The binder covers a largely helical face of ClpS, the ATP-dependent Clp protease adapter protein from Sutterella, where exposed hydrophobic side chains lie between charged ones. It is a nanobody of 118 residues, numbered sequentially along the chain and not by an antibody scheme. All structures and binding effects described here are computed, not measured.

Target sequence: MTVDSSCGTAAEKERGEERSPDRWMVVFLNDDYTPFDWVIDVLIRIFERTPVDAMTVTRSVHQQGRGIAGVYPRVKALRLVAKCMSEARRDGYPFTCIAVPAEGGGLSL

Starting nanobody: EVQLVESGGGLVQPGGSLRLSCAASGYTSGIRLTGWYRQAPGKGREFVAAILRSGRLLYADSVKGRFTISRDNSKNTVYLQMNSLRAEDTAVYYCAAGADKYIPELYWGQGTQVTVSS

Structure prediction before any mutation:
């Protein structure tokens, strides 16, 4: 599971009137231990960002505490988060990313 | 601080070739990626190609098979070989480098004009 508690209401009610949003943001969260090079590589390789975009997102993560890695259909967003988190733990980093709805539910985390 | 100087732009006919160079100086040991972007009049900057410190190469779909990026580490220079040039390749080409010292920073060259016309 990659979804945090901020999206709980969207996930709780399947009674016909609730729908999962089509587009999900993957959000990178800052920590003091994950190397800048690792974050850049992941953004380019896993999230398919251009090099300048990857640098911009990395700077946003550092300066603002978080940055948007990309926006994807729900299934893809969750798969990319899982791949990213698996690689982070394999490489020994406390790095965290999450997927949250991009539309309708606002941009709050 | 990193300084980037592009060279190699010019006027060329369709189907022709040019080779752009991007020479880096200053704090070059911190460079993690170097790439090329281009900007046609009235348009935003568009990614063209990049080479990562690891050696990984990246290309925009519009240039794959026609452009080749390479690096000479002994000269701190990145090259863009542009073949089979088309009118739509006309733009100012900018070199960009991503580096770190305290935080991730981007550096841009001044740009070099490439004009493809008959």
């Amino acid at each position: 599971m990659t979804v945090d508690s901020s999206c709980g209401t969207a996930a709780e009610k399947e009674r016909g009137e609730e729908r999962s949003p089509d587009r999900w943001m993957v959000v990178f969260l800052n920590d003091d231990y994950t190397p800048f090079d690792w974050v850049i590589d992941v953004l380019i390789r896993i999230f398919e960002r251009t090099p300048v975009d990857a640098m911009t997102v990395t700077r946003s993560v550092h300066q603002q505490g978080r940055g948007i890695a990309g926006v994807y259909p729900r299934v893809k967003a969750l798969r990319l988060v899982a791949k990213c988190m698996s690689e982070a733990r394999r490489d020994g980093y406390p790095f965290t990313c999450i997927a949250v709805p991009a539309e309708g539910g606002g941009l709050s985390l | 601080e990193v300084q980037l100087v592009e060279s190699g732009g010019g006027l060329v006919q369709p189907g022709g070739s040019l080779r752009l160079s991007c020479a880096a100086s200053g704090y070059t040991s911190g460079i993690r990626l170097t790439g090329w972007y281009r900007q046609a009049p009235g348009k935003g900057r568009e990614f063209v190609a990049a080479i990562l410190r690891s050696g990984r190469l990246l290309y925009a779909d519009s240039v794959k098979g026609r452009f080749t990026i390479s690096r000479d580490n002994s000269k701190n220079t990145v090259y863009l070989q542009m073949n089979s040039l088309r009118a739509e390749d006309t733009a100012v080409y900018y070199c960009a480098a991503g580096a770190d010292k305290y935080i991730p920073e981007l550096y841009w060259g001044q740009g070099t004009q490439v004009t493809v016309s008959s």

At the outset, the nanobody's CDR3 lies across target F36, M55, T58, R59 and H62. CDR2 covers target I44 and P51, framework residues meet target T50, P51 and V52, and R32 in CDR1 forms a salt bridge with target D37. Each variant is built on the best design so far, and every substitution is in the binder.

L33I alters a CDR1 leucine that packs on target P51 and M55. The variant's predicted affinity sinks below that of the starting design. No reliable pose emerges, and since isoleucine is just as hydrophobic, its branching close to the backbone is the likely trouble.

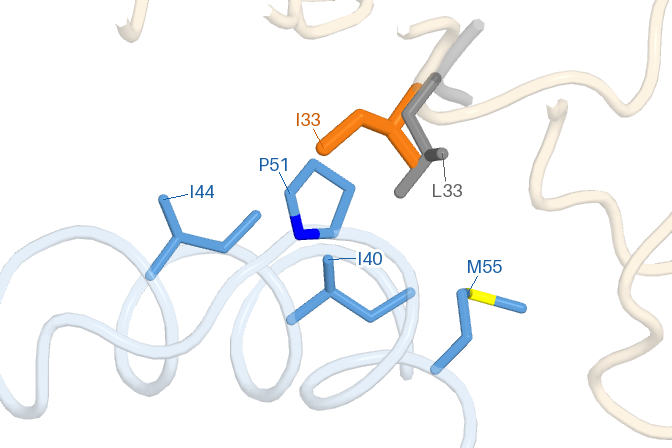
L33I beside target I40, I44, P51 and M55, with the old side chain gray, the new one orange and the target's residues blue. The close-ups each come from a single predicted structure, whose polar contacts are dashed; the discussion ignores those that don't recur across predictions.

R32E, D100T and P104D change the arginine paired with target D37, a CDR3 aspartate against target F36, and a CDR3 proline resting on target F36, T58 and R59. With these substitutions, recognition is expected to deteriorate sharply. The binder has no dependable placement. An acid facing D37 and another beside F36 both look unfavorable, though their effects cannot be separated.

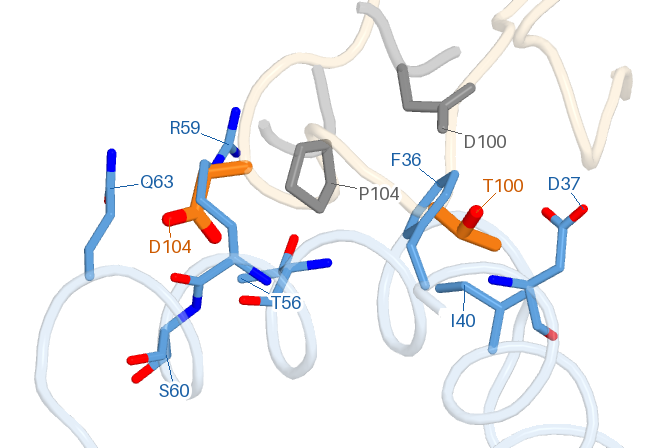
P104D and D100T, overlaid on the earlier pose, with target F36, D37, I40, R59 and neighbors.

D100N, P104K and L106F alter the same two CDR3 positions and a leucine that covers target V52 and M55. This variant is modelled to associate far less readily than the starting design. Its position on ClpS is uncertain. Lysine could be repelled by target R59, or phenylalanine could crowd V52.

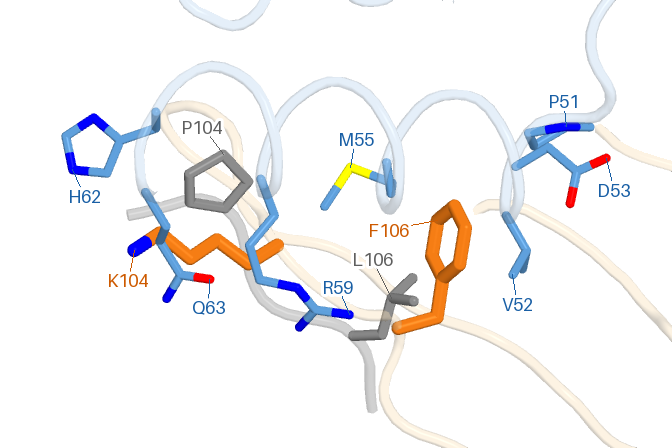
P104K and L106F, overlaid on the earlier pose, near target V52, M55, R59 and H62.

D100L, made alone, replaces the aspartate lying against target F36. The prediction is that it leaves the binder holding the target much more tightly, and it is carried forward. L100 still packs on F36, while binder R32 keeps its salt bridge to target D37 but loses its packing there. Leucine probably suits the aromatic ring better than a carboxylate, which is costly to strip of water and also sits near the acidic D37.

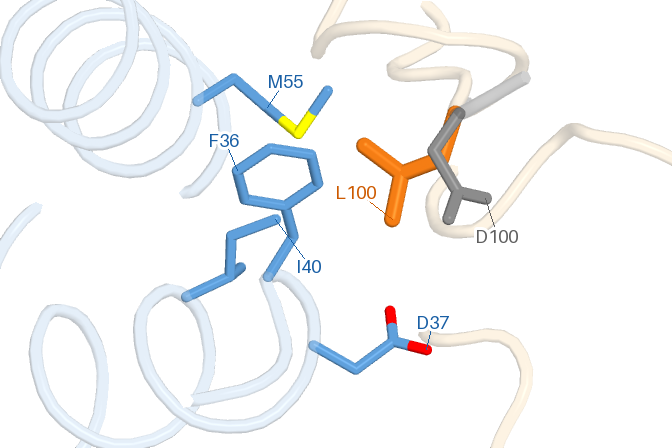
D100L with target F36, D37, I40 and M55.

A99P, Y102D and L106F change CDR3 residues that respectively graze target M55, graze target F36, and pack on target V52 and M55. Carrying them, the binder is severely impaired in computed binding relative to the D100L design. No convincing complex forms. Proline may distort the loop, and L106F has now appeared in two weakened variants, but neither is isolated.

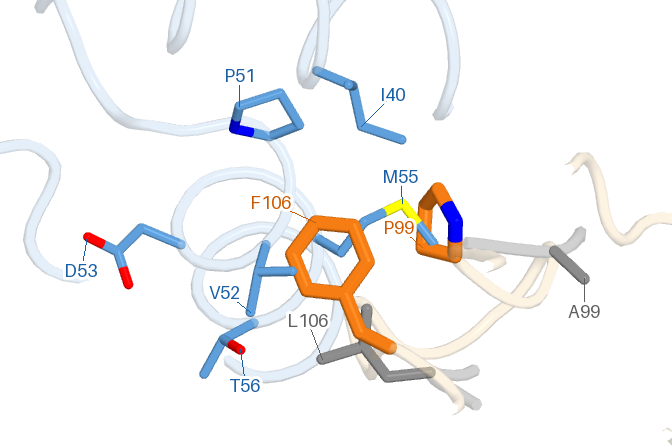
L106F and A99P, overlaid on the earlier pose, among target I40, P51, V52 and M55.

I103P and P104L move the CDR3 proline back one place. The old isoleucine packs on target H62, and the old proline now lies on target F36, M55, T58 and R59. Predicted affinity falls far below that of the best design so far. The pose is unresolved, perhaps because relocating a rigid residue reshapes the loop.

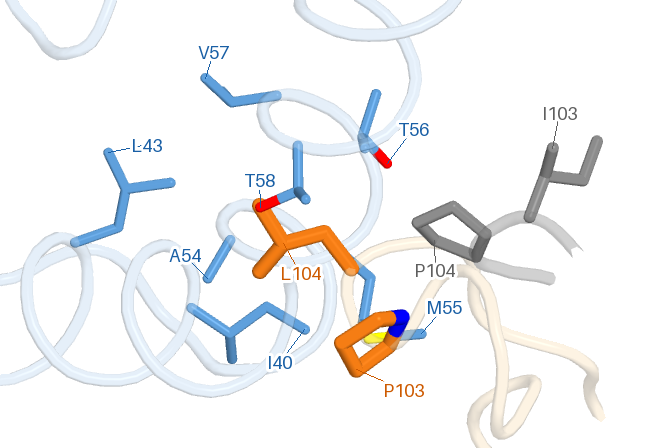
P104L and I103P, overlaid on the earlier pose, near target I40, M55, T58 and neighbors.

L100P and L106I replace the leucine on target F36 and the one on target V52 and M55. Should both be made, modelled recognition deteriorates greatly. There is no trustworthy pose to inspect. Both positions remain nonpolar, which points to side-chain shape or backbone geometry.

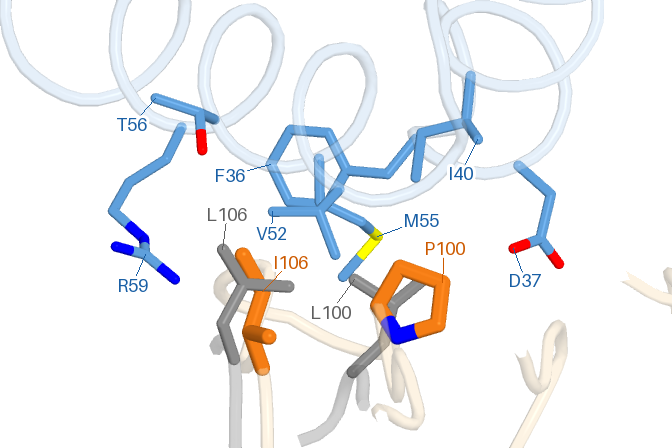
L100P and L106I with target F36, D37, V52, M55 and neighbors.

P104L by itself exchanges the proline over target F36, M55, T58 and R59 for a larger, more flexible residue. The variant is predicted to associate far less readily than the D100L design. It finds no settled position, suggesting that in this setting the loop needs proline's stiffness or compactness.

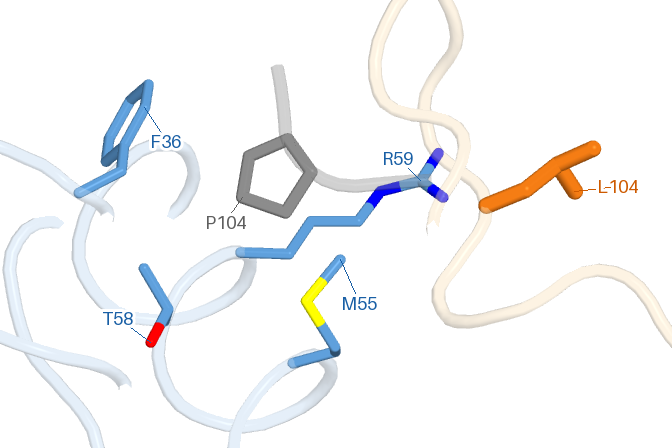
P104L, overlaid on the earlier pose, with target F36, M55, T58 and R59.

A50I, A99F and I103T enlarge a CDR2 alanine on target P51 and a CDR3 alanine brushing target M55, and shrink the isoleucine on target H62. Together they are expected to leave the binder far more loosely attached. The model cannot place it with confidence. The two alanine sites may simply lack room for bulky side chains.

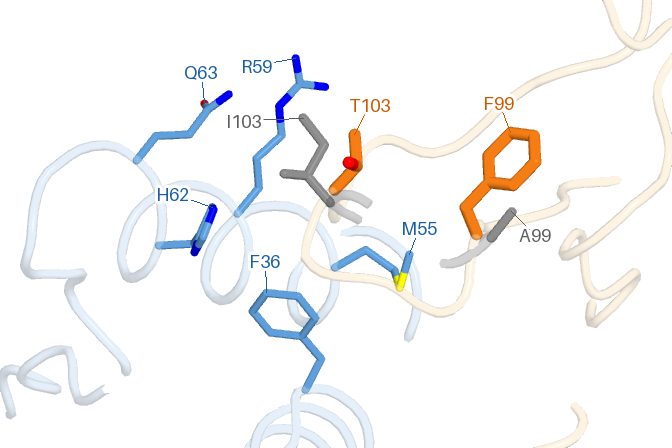
I103T and A99F, overlaid on the earlier pose, with target F36, M55, R59, H62 and Q63.

I103P alone replaces the isoleucine against target H62. Carrying it, the binder is impaired in predicted binding compared with the best design so far. P103 only skims target R59, H62 and Q63. Binder Y102 takes up packing on H62, and binder P104 loses target T58. Consecutive prolines plausibly bend the loop into a poorer fit along the helix.

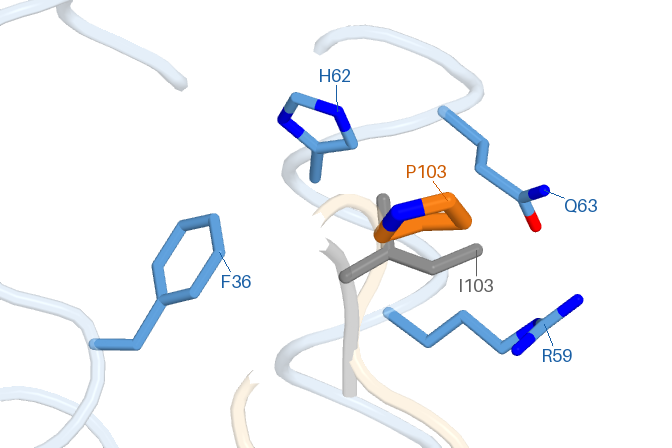
I103P with target F36, R59, H62 and Q63.

G98S adds a small side chain to a CDR3 glycine that just reaches target M55. Computed affinity drops far below that of the D100L design. No clear pose remains. Either there is no space for a side chain, or the loop needs a backbone conformation that glycine adopts most easily.

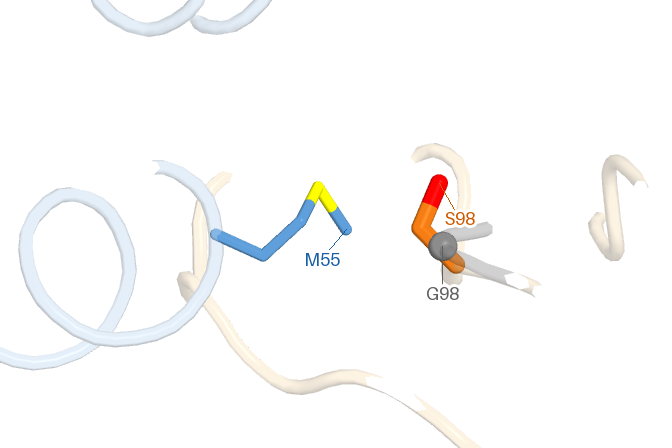
G98S, overlaid on the earlier pose, beside target M55.

L52F puts an aromatic ring in place of the CDR2 leucine on target I44. With it, recognition is predicted to deteriorate markedly. F52 still packs on I44, so the contacts do not explain the loss.

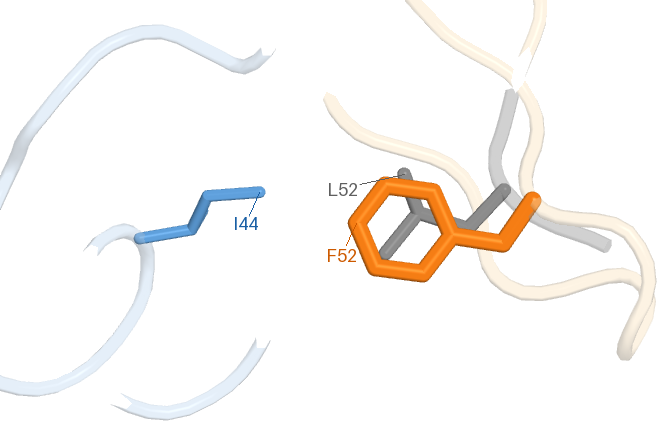
L52F beside target I44.

R32Y and I103H replace the arginine bridging to target D37 and the isoleucine on target H62. This variant is modelled to associate more readily than the D100L design, and both substitutions are kept. Y32 packs on target D37 and I40, H103 lightly touches target F36 and H62, and binder L100 gains packing on target M55. Broader nonpolar contact may outweigh the lost salt bridge, but the credit cannot be divided between the two changes.

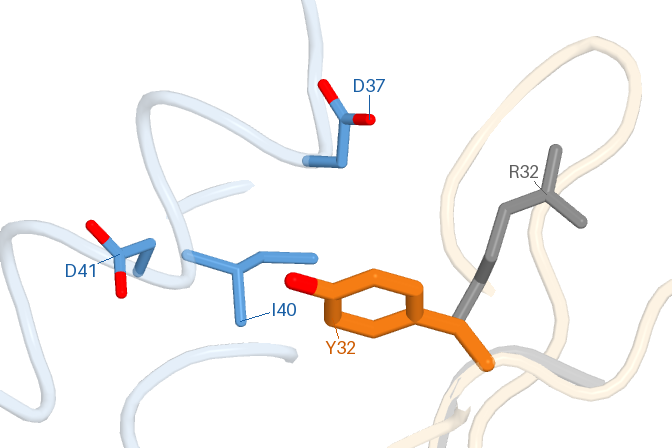
R32Y with target D37, I40 and D41.

Y32Q and P104G remove the ring on target D37 and I40 and the proline on target F36, M55, T58 and R59. The pair is expected to loosen binding greatly. The variant has no reliable pose. Both changes give up packing surface, and glycine probably makes CDR3 floppier too.

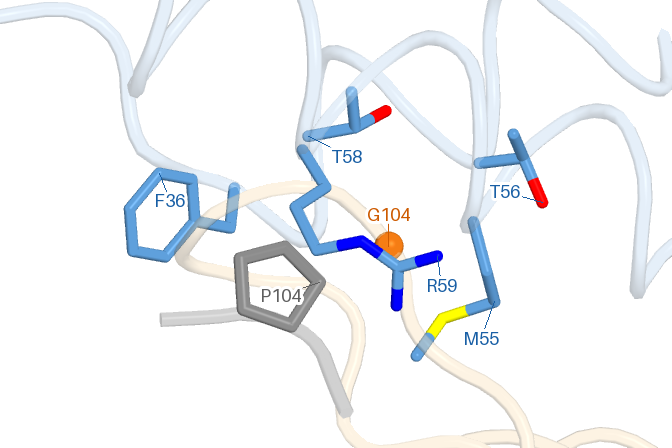
P104G, overlaid on the earlier pose, with target F36, M55, T56, T58 and R59.

Y32W, A96Q and P104A alter those same two residues and an alanine at the base of CDR3 that grazes target V52. Carrying all three, the binder is heavily impaired in modelled binding. Its placement is again uncertain. The larger residues at 32 and 96 may not fit, or alanine may leave the surface around F36 underfilled.

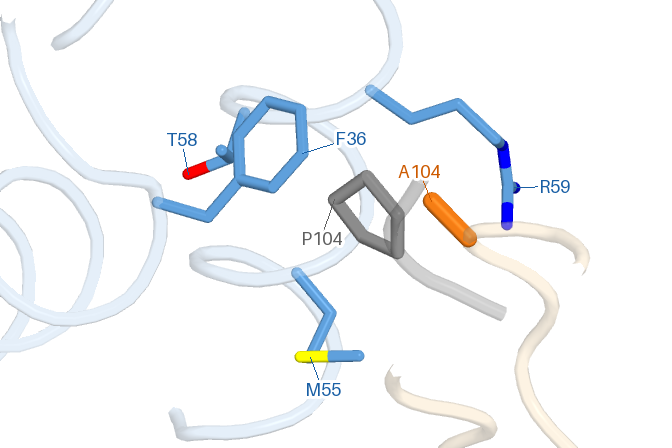
P104A, overlaid on the earlier pose, with target F36, M55, T58 and R59.

P104L is now made on the design with Y32 and H103, where the proline still covers target F36, M55, T58 and R59. Predicted affinity sinks far below that of the best design so far. As before, no firm pose appears, so these two residues are not enough to accommodate the leucine.

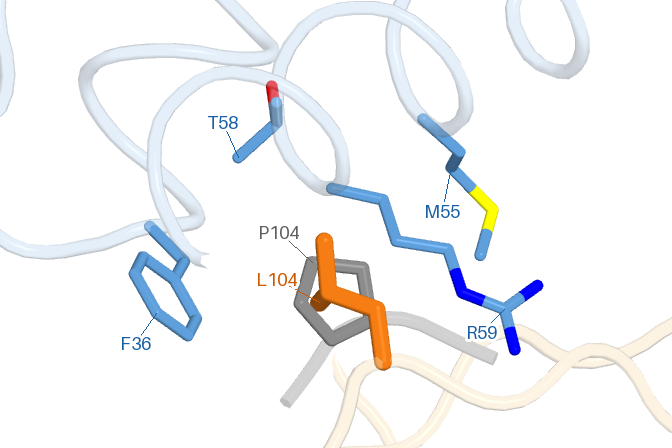
P104L with target F36, M55, T58 and R59.

Y32R, T34M and P104L restore arginine in place of the tyrosine on target D37 and I40, change a CDR1 threonine with no steady target contact, and replace the same proline. With all three, recognition is predicted to improve, and this becomes the best design so far.

The pose shifts. R32 regains its salt bridge to target D37 and packs on target P35, F36 and D37. L104 packs on target F36, M55 and R59, and its backbone hydrogen-bonds to R59. Binder L33 moves from target P51 and M55 to F36, framework F47 gains target V52 and M55, and framework Y37 loses its hydrogen bond to target T50. M34 has no steady contact either, so any part it plays is probably indirect. Leucine at 104 seems to depend on this rearrangement, though no variant isolates what brings it about.

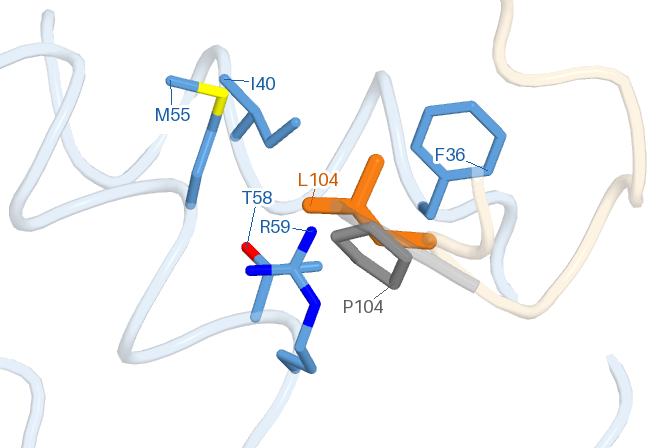
P104L with target F36, I40, M55, T58 and R59.

L58F, Y59F and L100I change a CDR2 leucine on target I44 and P51, the adjacent tyrosine that brushes P51, and the CDR3 leucine that now only grazes target F36. The variant is computed to associate far less readily than the best design so far. No credible pose is found. All three changes look conservative, and the contacts do not reveal which is responsible.

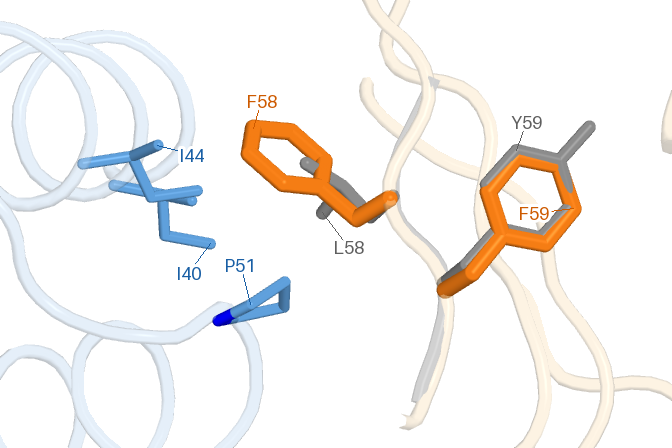
L58F and Y59F, overlaid on the earlier pose, with target I40, I44 and P51.

L104R replaces the leucine that packs on target F36, M55 and R59 and hydrogen-bonds to R59 through its backbone. It is expected to leave the binder gripping the target far less tightly. The pose is no longer well defined, probably because a positive charge is unwelcome on a hydrophobic patch beside R59.

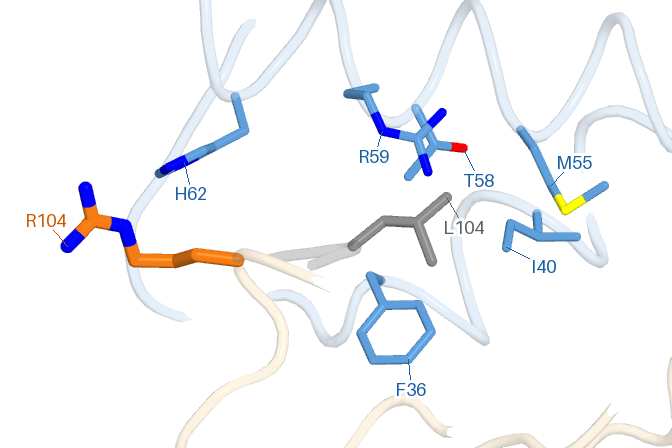
L104R, overlaid on the earlier pose, with target F36, I40, M55, T58, R59 and H62.

The best design overall differs from the start by T34M, D100L, I103H and P104L. It is predicted to bind far better than the starting nanobody, with a confidently modelled interface.

Final nanobody: EVQLVESGGGLVQPGGSLRLSCAASGYTSGIRLMGWYRQAPGKGREFVAAILRSGRLLYADSVKGRFTISRDNSKNTVYLQMNSLRAEDTAVYYCAAGALKYHLELYWGQGTQVTVSS

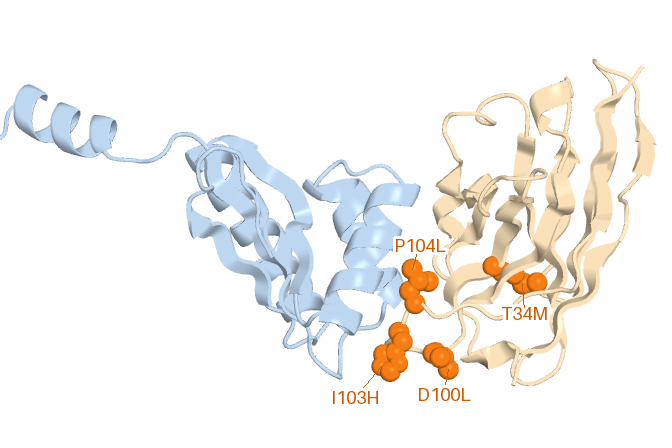
The final complex, with the target pale blue, the binder pale orange and the side chains that differ from the start as orange spheres.

The predictions favor a binder that covers target F36 and M55 with well-fitted nonpolar side chains. Leucine in place of aspartate at binder position 100 is the clearest single gain, although it touches F36 only lightly in the final pose. There, binder L33 and L104 pack on F36, while F47 and L58 cover the stretch formed by target I44, P51, V52 and M55. Position 104 favors proline in the original pose and accepts leucine only alongside R32, M34 and H103. Every variant with a charged or very small residue there fares much worse.

Around this core, the favored design meets target acids with arginines, R32 on D37 and R56 on D41, though R56 also lies close to the like charge of target R45. Tyrosine at 32 serves in the earlier pose when paired with H103. Binder H103 packs on target H62, K101 makes a backbone hydrogen bond with target F36, and Y102 lies on the target loop at D32, Y33 and T34.

The predictions argue against a side chain at binder position 98, proline at 103, isoleucine at 33 and phenylalanine at 52. Less certainly, since these changes come only in combination, they also discourage enlarging A50, A96 or A99 and altering L58 or L106. On this surface they favor the right shape over added hydrophobic bulk.